Researcher: Which surface of the copper chaperone CopZ does this nanobody cover? The target, from the Terrabacteria group, has this sequence: MANKTITLDVTGMSCDGCVKAVRAALTGVEGVSEADVNLESHTAVVTYDDSTATVETMIAEVEDFGYGAARQN

The starting nanobody is: QVQLVESGGGLVRTGGSLRLSCAASGSIIRRHPVKWYRQAPGLQREWIATITPPGRTFYASSVEGRFTGSRENEETVYLYLNNLEPEDTAVYYCEVFDARERRSYWGQGTQVTVSS

A model of the two together, with the target as the first chain:
């Protein structure tokens, strides 16, 4: 199984409802199996199949929900 | 200057319904999640609903199944309150967080009172 994990910096989260929304955006991307969204650290740790999902699609979906996302360096 | 204005509150009996609205000047509602909160006297403000720009909705368990949020246009978001109970009595607020400014914008609130 070729699952990968990436951490995204997420901006715009201010409450538990934001965490639910960002998690839903990420898990709604085909190929994403888990999204561990943390309000306090402003991050999402995403487990995904990189043959199916791309980080660019994850970022775009989070942005479509009105939040910001970027690869963590 | 960004301003949010809630309206639609009032006095209803148990089992009644109300429609709240959150209107904003400018485009802030169009591109940001709109959150609904409520605060009963003596209690902390409670998050109850989030309506995302594409119209996806998320609810606190206390209101799920009874409250429905929607976006009707780029400047207004609604919250439909159904099957109201006395415990829903509170001031209801809408809020938008602007990540660029790291700042929350709140309305002044609209009172909902549910009588038994």

Modeller: It covers the loop and helix carrying the target's two cysteines, C15 and C18, and a neighbouring patch around F65, G66 and Y67. Numbering is sequential along each chain, with no antibody scheme. All the structures and outcomes here are computed, and none is measured in a laboratory.

Researcher: The starting design is our reference. What does T52N/F97L do to the nanobody? T52 in CDR2 rests against target F65, and F97 in CDR3 against target G12 and S14.

Modeller: The pair is predicted to be harmful, leaving no reliable binding pose. Asparagine is more polar and leucine gives up a flat ring, but the two effects can't be separated here.

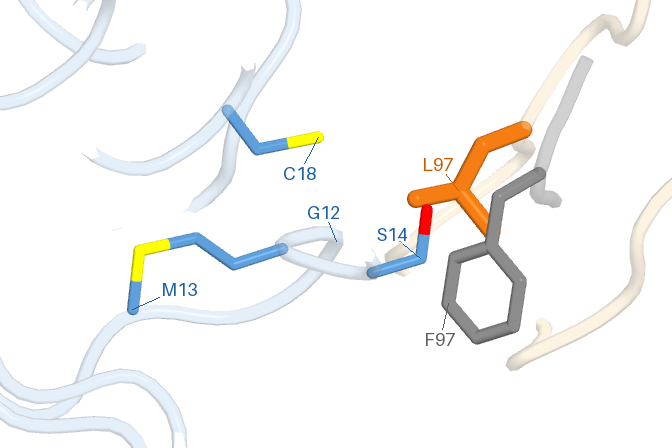
F97L is shown with target G12, M13, S14 and C18, with the old side chain gray, the new one orange and target residues blue. These views use one predicted model apiece and draw its polar contacts as dashes; the text counts only contacts that most of the models share.

Researcher: What about P33Q? This CDR1 proline lies against target G66 and Y67.

Modeller: That is predicted to be harmful, with no dependable placement of the binder. A flexible, polar glutamine probably suits this glycine and aromatic ring less well than a compact, nonpolar side chain.

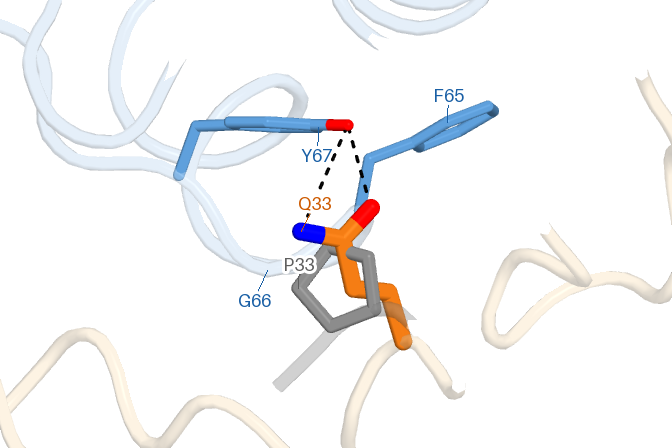
P33Q appears beside target F65, G66 and Y67.

Researcher: In K35Y/Y59W, CDR1's K35 touches target C18, while CDR2's Y59 hydrogen-bonds through its backbone to target K20. How does that fare?

Modeller: Together they are predicted to be harmful, and the complex becomes uncertain. A backbone bond needn't depend on its side chain, so crowding at 35 is plausible, though either substitution could be responsible.

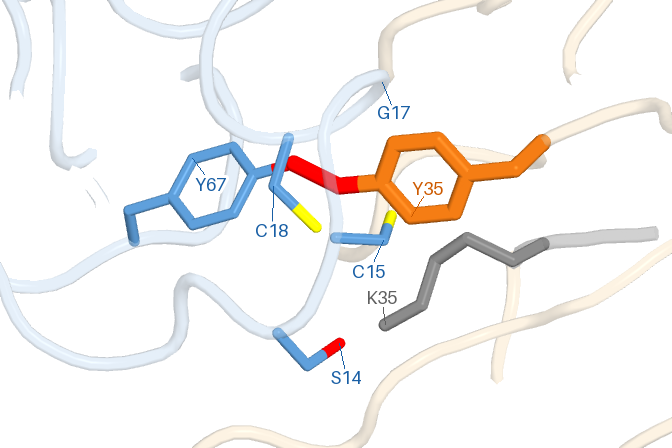
K35Y is drawn with target S14, C15, C18 and Y67.

Researcher: And E95Y, where the CDR3 glutamate only grazes target S14?

Modeller: Tyrosine there is predicted to be harmful. No trustworthy pose emerges, and such a light original contact explains little, although the ring may be too bulky beside the target loop.

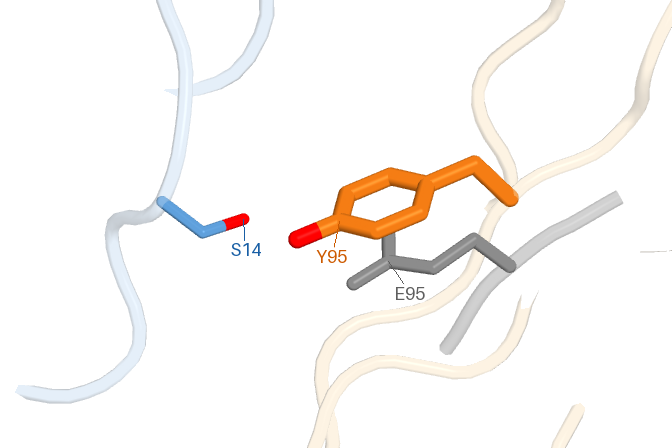
E95Y is shown next to target S14.

Researcher: R31Y/A99G changes a CDR1 arginine that brushes target G66 and a CDR3 alanine that sits against target T11. What happens?

Modeller: The variant is predicted to be harmless, about level with the reference, which stays. Y31 still only brushes G66, G99 has no lasting contact, and binder K35 picks up target C15. Both positions seem peripheral.

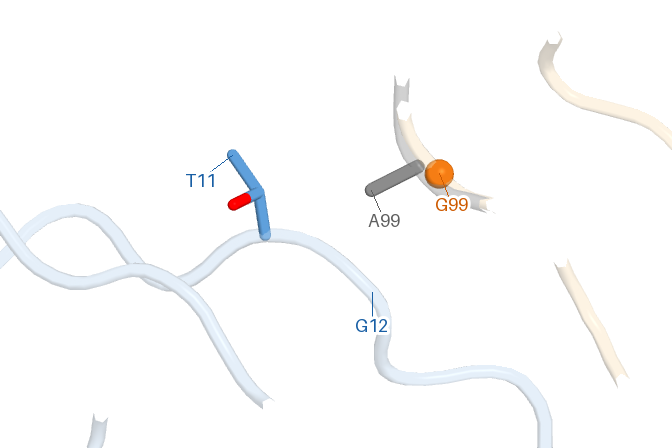
A99G appears with target T11 and G12.

Researcher: How about K35L/P54D? K35 meets target C18, and P54 in CDR2 lies against target D64 and F65.

Modeller: This combination is predicted to be harmful and yields no convincing pose. An aspartate near target D64 could be repelled, but the leucine's share is unknown.

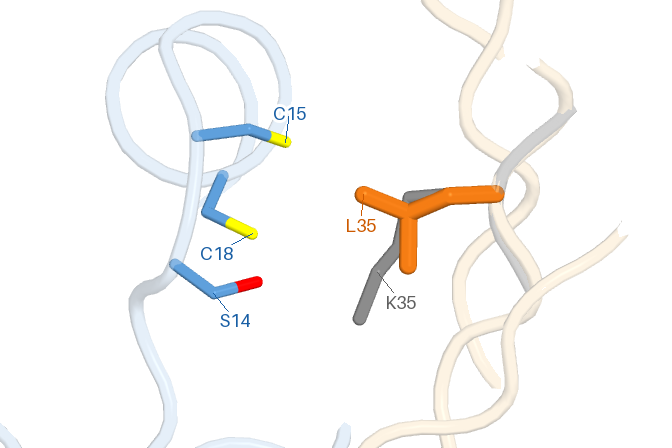
K35L is drawn with target S14, C15 and C18.

Researcher: T57 in CDR2 has no stable contact with the target. What does T57V do?

Modeller: It is predicted to be helpful and becomes the reference. Valine makes no stable contact either, so the interface doesn't explain the gain. Replacing a hydroxyl with a methyl may favor the local strand conformation.

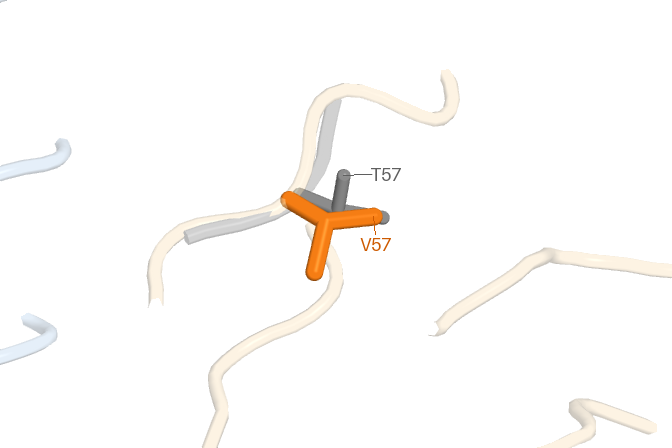
T57V is shown with no target residue close enough to draw.

Researcher: With V57 in place, what about F58L? This CDR2 ring lies across target K20, A21, A24 and F65.

Modeller: The substitution is predicted to be very harmful, and the binder has no reliable pose. The two target alanines offer a shallow, nonpolar helix face next to F65. Phenylalanine can span that surface, whereas leucine is probably too small.

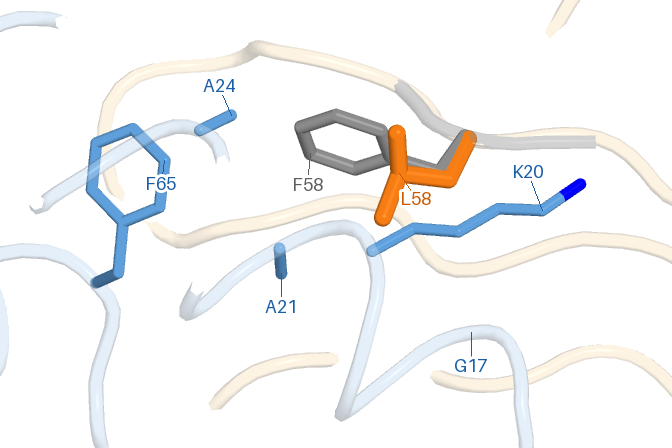
F58L appears with target K20, A21, A24 and F65.

Researcher: P53, also in CDR2, sits against target F65 and G66. How does P53L compare?

Modeller: Leucine is predicted to be helpful, so it is carried forward. It keeps both contacts and adds a backbone-to-backbone hydrogen bond with target F65. Proline has no amide hydrogen to donate, so replacing it likely permits that bond while leucine preserves the nonpolar packing.

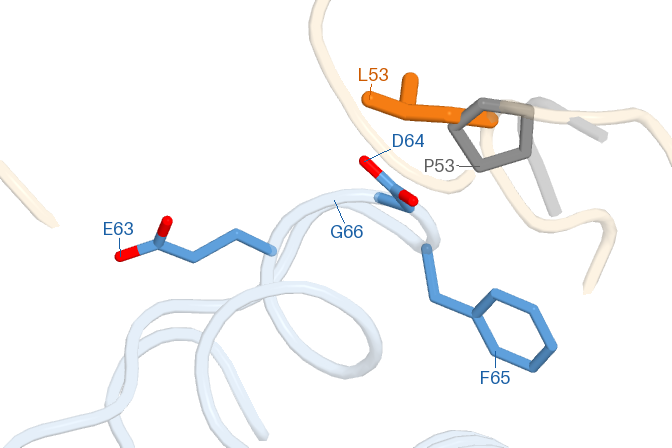
P53L is drawn with target D64, F65 and G66.

Researcher: What does L53F do, given leucine's backbone bond to target F65 and its packing against F65 and G66?

Modeller: It is predicted to be severely harmful. The bond disappears, and F53 only skims target D64 and F65. Binder W47, F58 and F97 also lose their respective contacts with target K20, F65 and S14. The larger, rigid ring probably disturbs the seating of the whole binder.

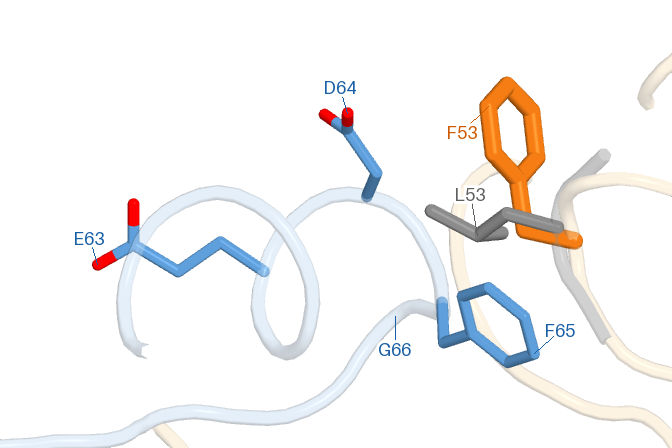
L53F is shown beside target D64, F65 and G66.

Researcher: In the reference, P33 touches target G66 and Y67, and K35 touches both target cysteines. What about P33S/K35R?

Modeller: The pair is predicted to be strongly harmful. S33 hydrogen-bonds to the target backbone at F65, and R35 does so at G12 while touching C18 and Y67. However, binder L53 loses its backbone bond, and binder W47 and F97 lose target K20 and S14. The new bonds apparently come at the expense of the overall fit.

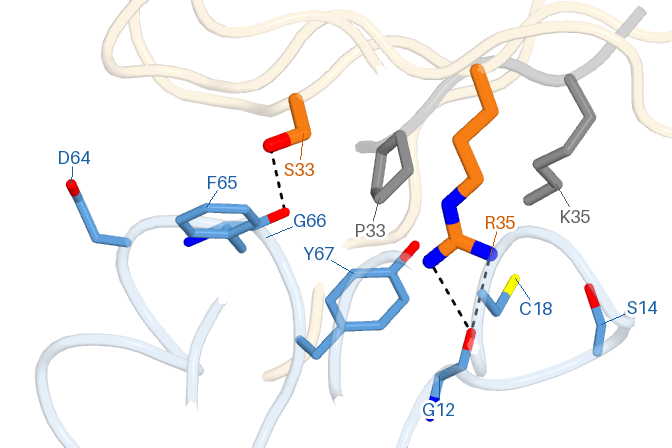
P33S/K35R appears with target G12, C18, F65 and Y67.

Researcher: And K35Y by itself, replacing the lysine that lies against target C15 and C18?

Modeller: Alone it is predicted to be very harmful, with no credible pose. This isolates the tyrosine and suggests that the space facing the cysteines accepts a slender chain more readily than a broad ring.

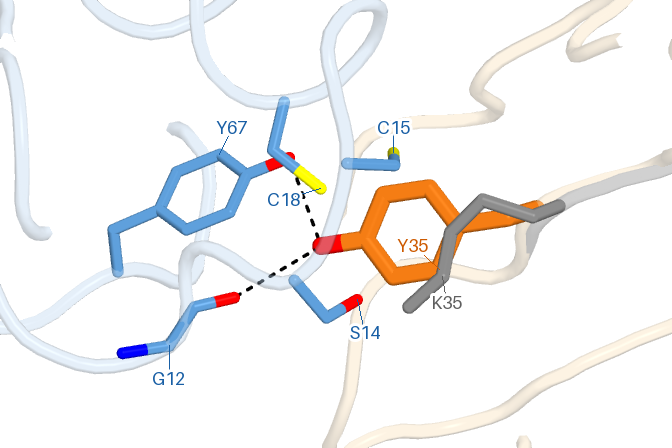
K35Y is drawn with target S14, C15, C18 and Y67.

Researcher: P33E/T52I alters the proline on target G66 and Y67 and the threonine on target F65. What is the result?

Modeller: These are predicted to be highly harmful, leaving the binder's position unresolved. Burying a charge at 33 would fit the glutamine result, but isoleucine's extra bulk at 52 could also contribute.

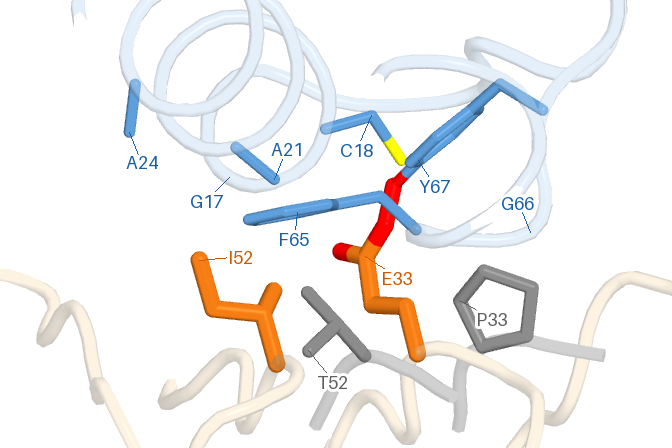
P33E/T52I is shown with target A21, F65, G66 and Y67.

Researcher: What about P33I/F97W, again changing the residue on target G66 and Y67, along with the ring on target G12 and S14?

Modeller: That variant is predicted to be harmless, without displacing the reference. Both positions keep their partners, W97 adds a hydrogen bond to the target's G12 backbone, and binder K35 gains one to target S14. Nonpolar isoleucine seems an acceptable stand-in for proline, though the added bonds bring no net advantage.

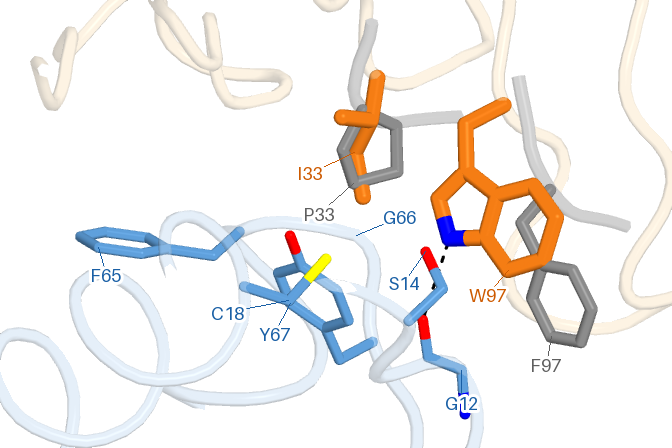
P33I/F97W appears with target G12, S14, G66 and Y67.

Researcher: P54 now rests against target F65. How does P54R fare?

Modeller: Arginine is predicted to be very harmful. The binder adopts a different pose, in which R54 has no consistent target contact. Proline probably both shapes the CDR2 turn and offers F65 a nonpolar surface, roles poorly served by a long, charged chain.

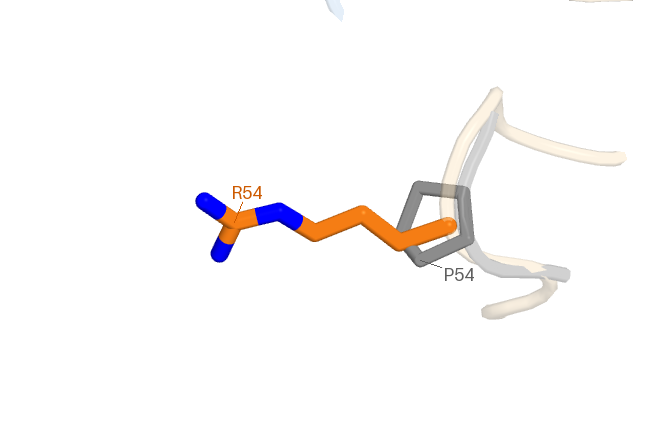
P54R is shown with no target residue near enough to draw.

Researcher: In T50V/F97L, T50 of CDR2 sits on target G17, and F97 on target G12 and S14. What follows?

Modeller: The pair is predicted to be helpful and becomes the reference. V50 stays on G17, while L97 keeps G12 but loses S14. Valine has threonine's shape without its hydroxyl, which may suit close packing over a glycine, although neither substitution is isolated.

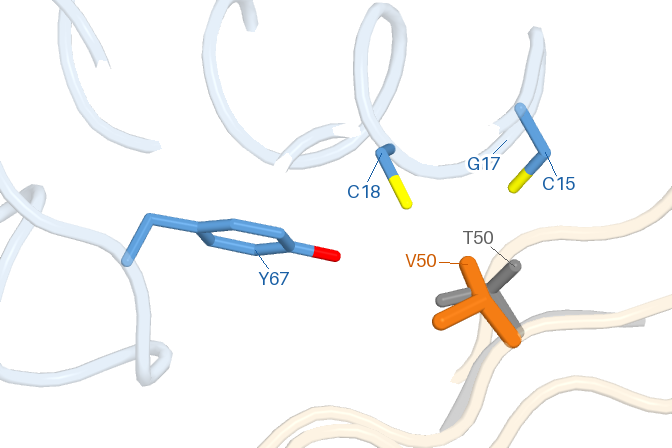
T50V is drawn with target C15, G17 and C18.

Researcher: From there, what does K35V/L97F do? K35 contacts target C15 and C18, and L97 contacts target G12.

Modeller: It is predicted to be helpful, and both substitutions carry forward. V35 touches C15, the restored F97 reaches G12 and S14, and binder A99 regains target T11. A small nonpolar residue may avoid the cost of burying lysine beside the cysteines, but the returning ring could share the credit.

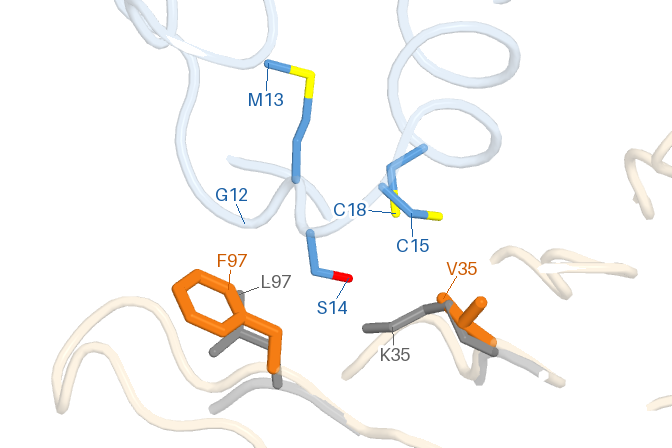
K35V/L97F appears with target G12, S14, C15 and C18.

Researcher: What about L53Q/F58L? L53 has its backbone bond and packing at target F65 and G66, and F58 spans target K20, A21, A24 and F65.

Modeller: The combination is predicted to be severely harmful. Q53 keeps the backbone bond but loses the packing, and L58 reaches only K20 and A21. Both thus give up nonpolar contact with F65, which the bond apparently can't offset. F58L is already unfavorable alone, so glutamine's share is uncertain.

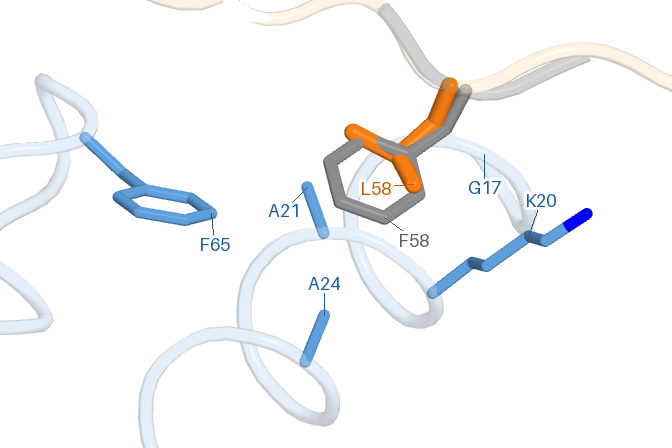
F58L is shown with target K20, A21, A24 and F65.

Researcher: And F97M, replacing the ring against target G12 and S14?

Modeller: Methionine is predicted to be harmless, about equal to the reference, which stays. M97 touches only G12, while binder Y37 gains a hydrogen bond to target S14 and binder A99 contacts target Y67. Those neighbours may compensate, and the ring appears dispensable.

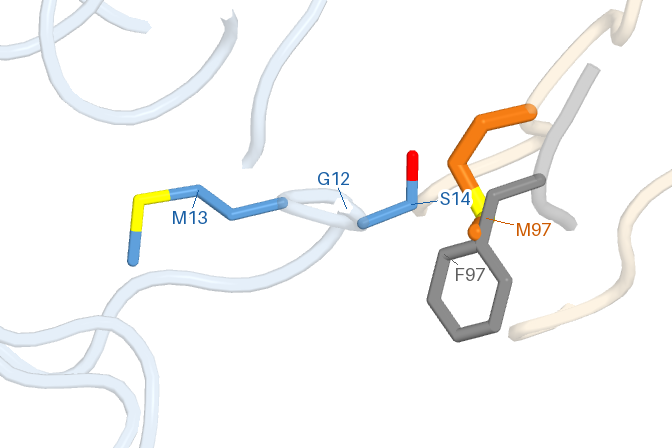
F97M is drawn with target G12, M13 and S14.

Researcher: Which design comes out best overall?

Modeller: The one carrying K35V/T50V/P53L/T57V, with F97 restored. It is predicted to be far better than the start, with a confidently modelled interface. Its sequence is: QVQLVESGGGLVRTGGSLRLSCAASGSIIRRHPVVWYRQAPGLQREWIAVITLPGRVFYASSVEGRFTGSRENEETVYLYLNNLEPEDTAVYYCEVFDARERRSYWGQGTQVTVSS

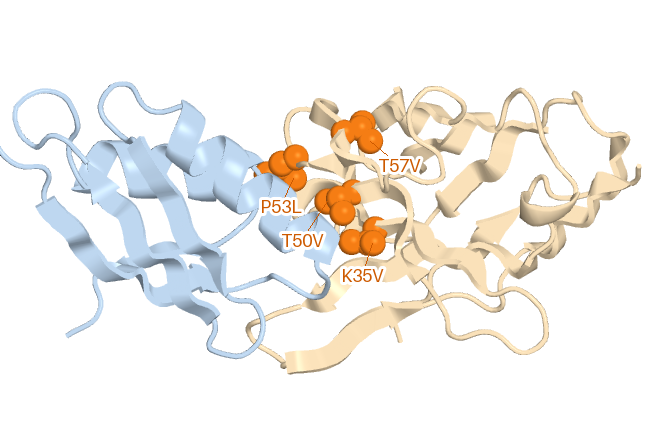
The whole final complex shows the target in pale blue, the binder in pale orange and side chains differing from the start as orange spheres.

Researcher: What does this target want from a binder?

Modeller: The predictions favor closely fitted, nonpolar coverage around target F65. Binder F58 supplies an aromatic ring that also spans the neighbouring helix, T52 and P54 lie against F65, and L53 combines a backbone hydrogen bond with a medium-sized nonpolar side chain. Position 33 seems to need a nonpolar residue, such as proline or isoleucine, against target G66 and Y67.

Around the target cysteines, the favored design places small valines at 35 and 50, while framework W47 covers target C15, D16, G17 and K20. Binder E95 hydrogen-bonds to target S14, and the backbone of binder Y59 to target K20. Position 97 accepts several sizeable hydrophobic residues, and valine is favored at 57 without touching the target.

The predictions argue against tyrosine at 35 or 95, phenylalanine at 53, glutamine at 33, arginine at 54 and shrinking F58. They also give no reason to trade the existing packing for extra hydrogen bonds.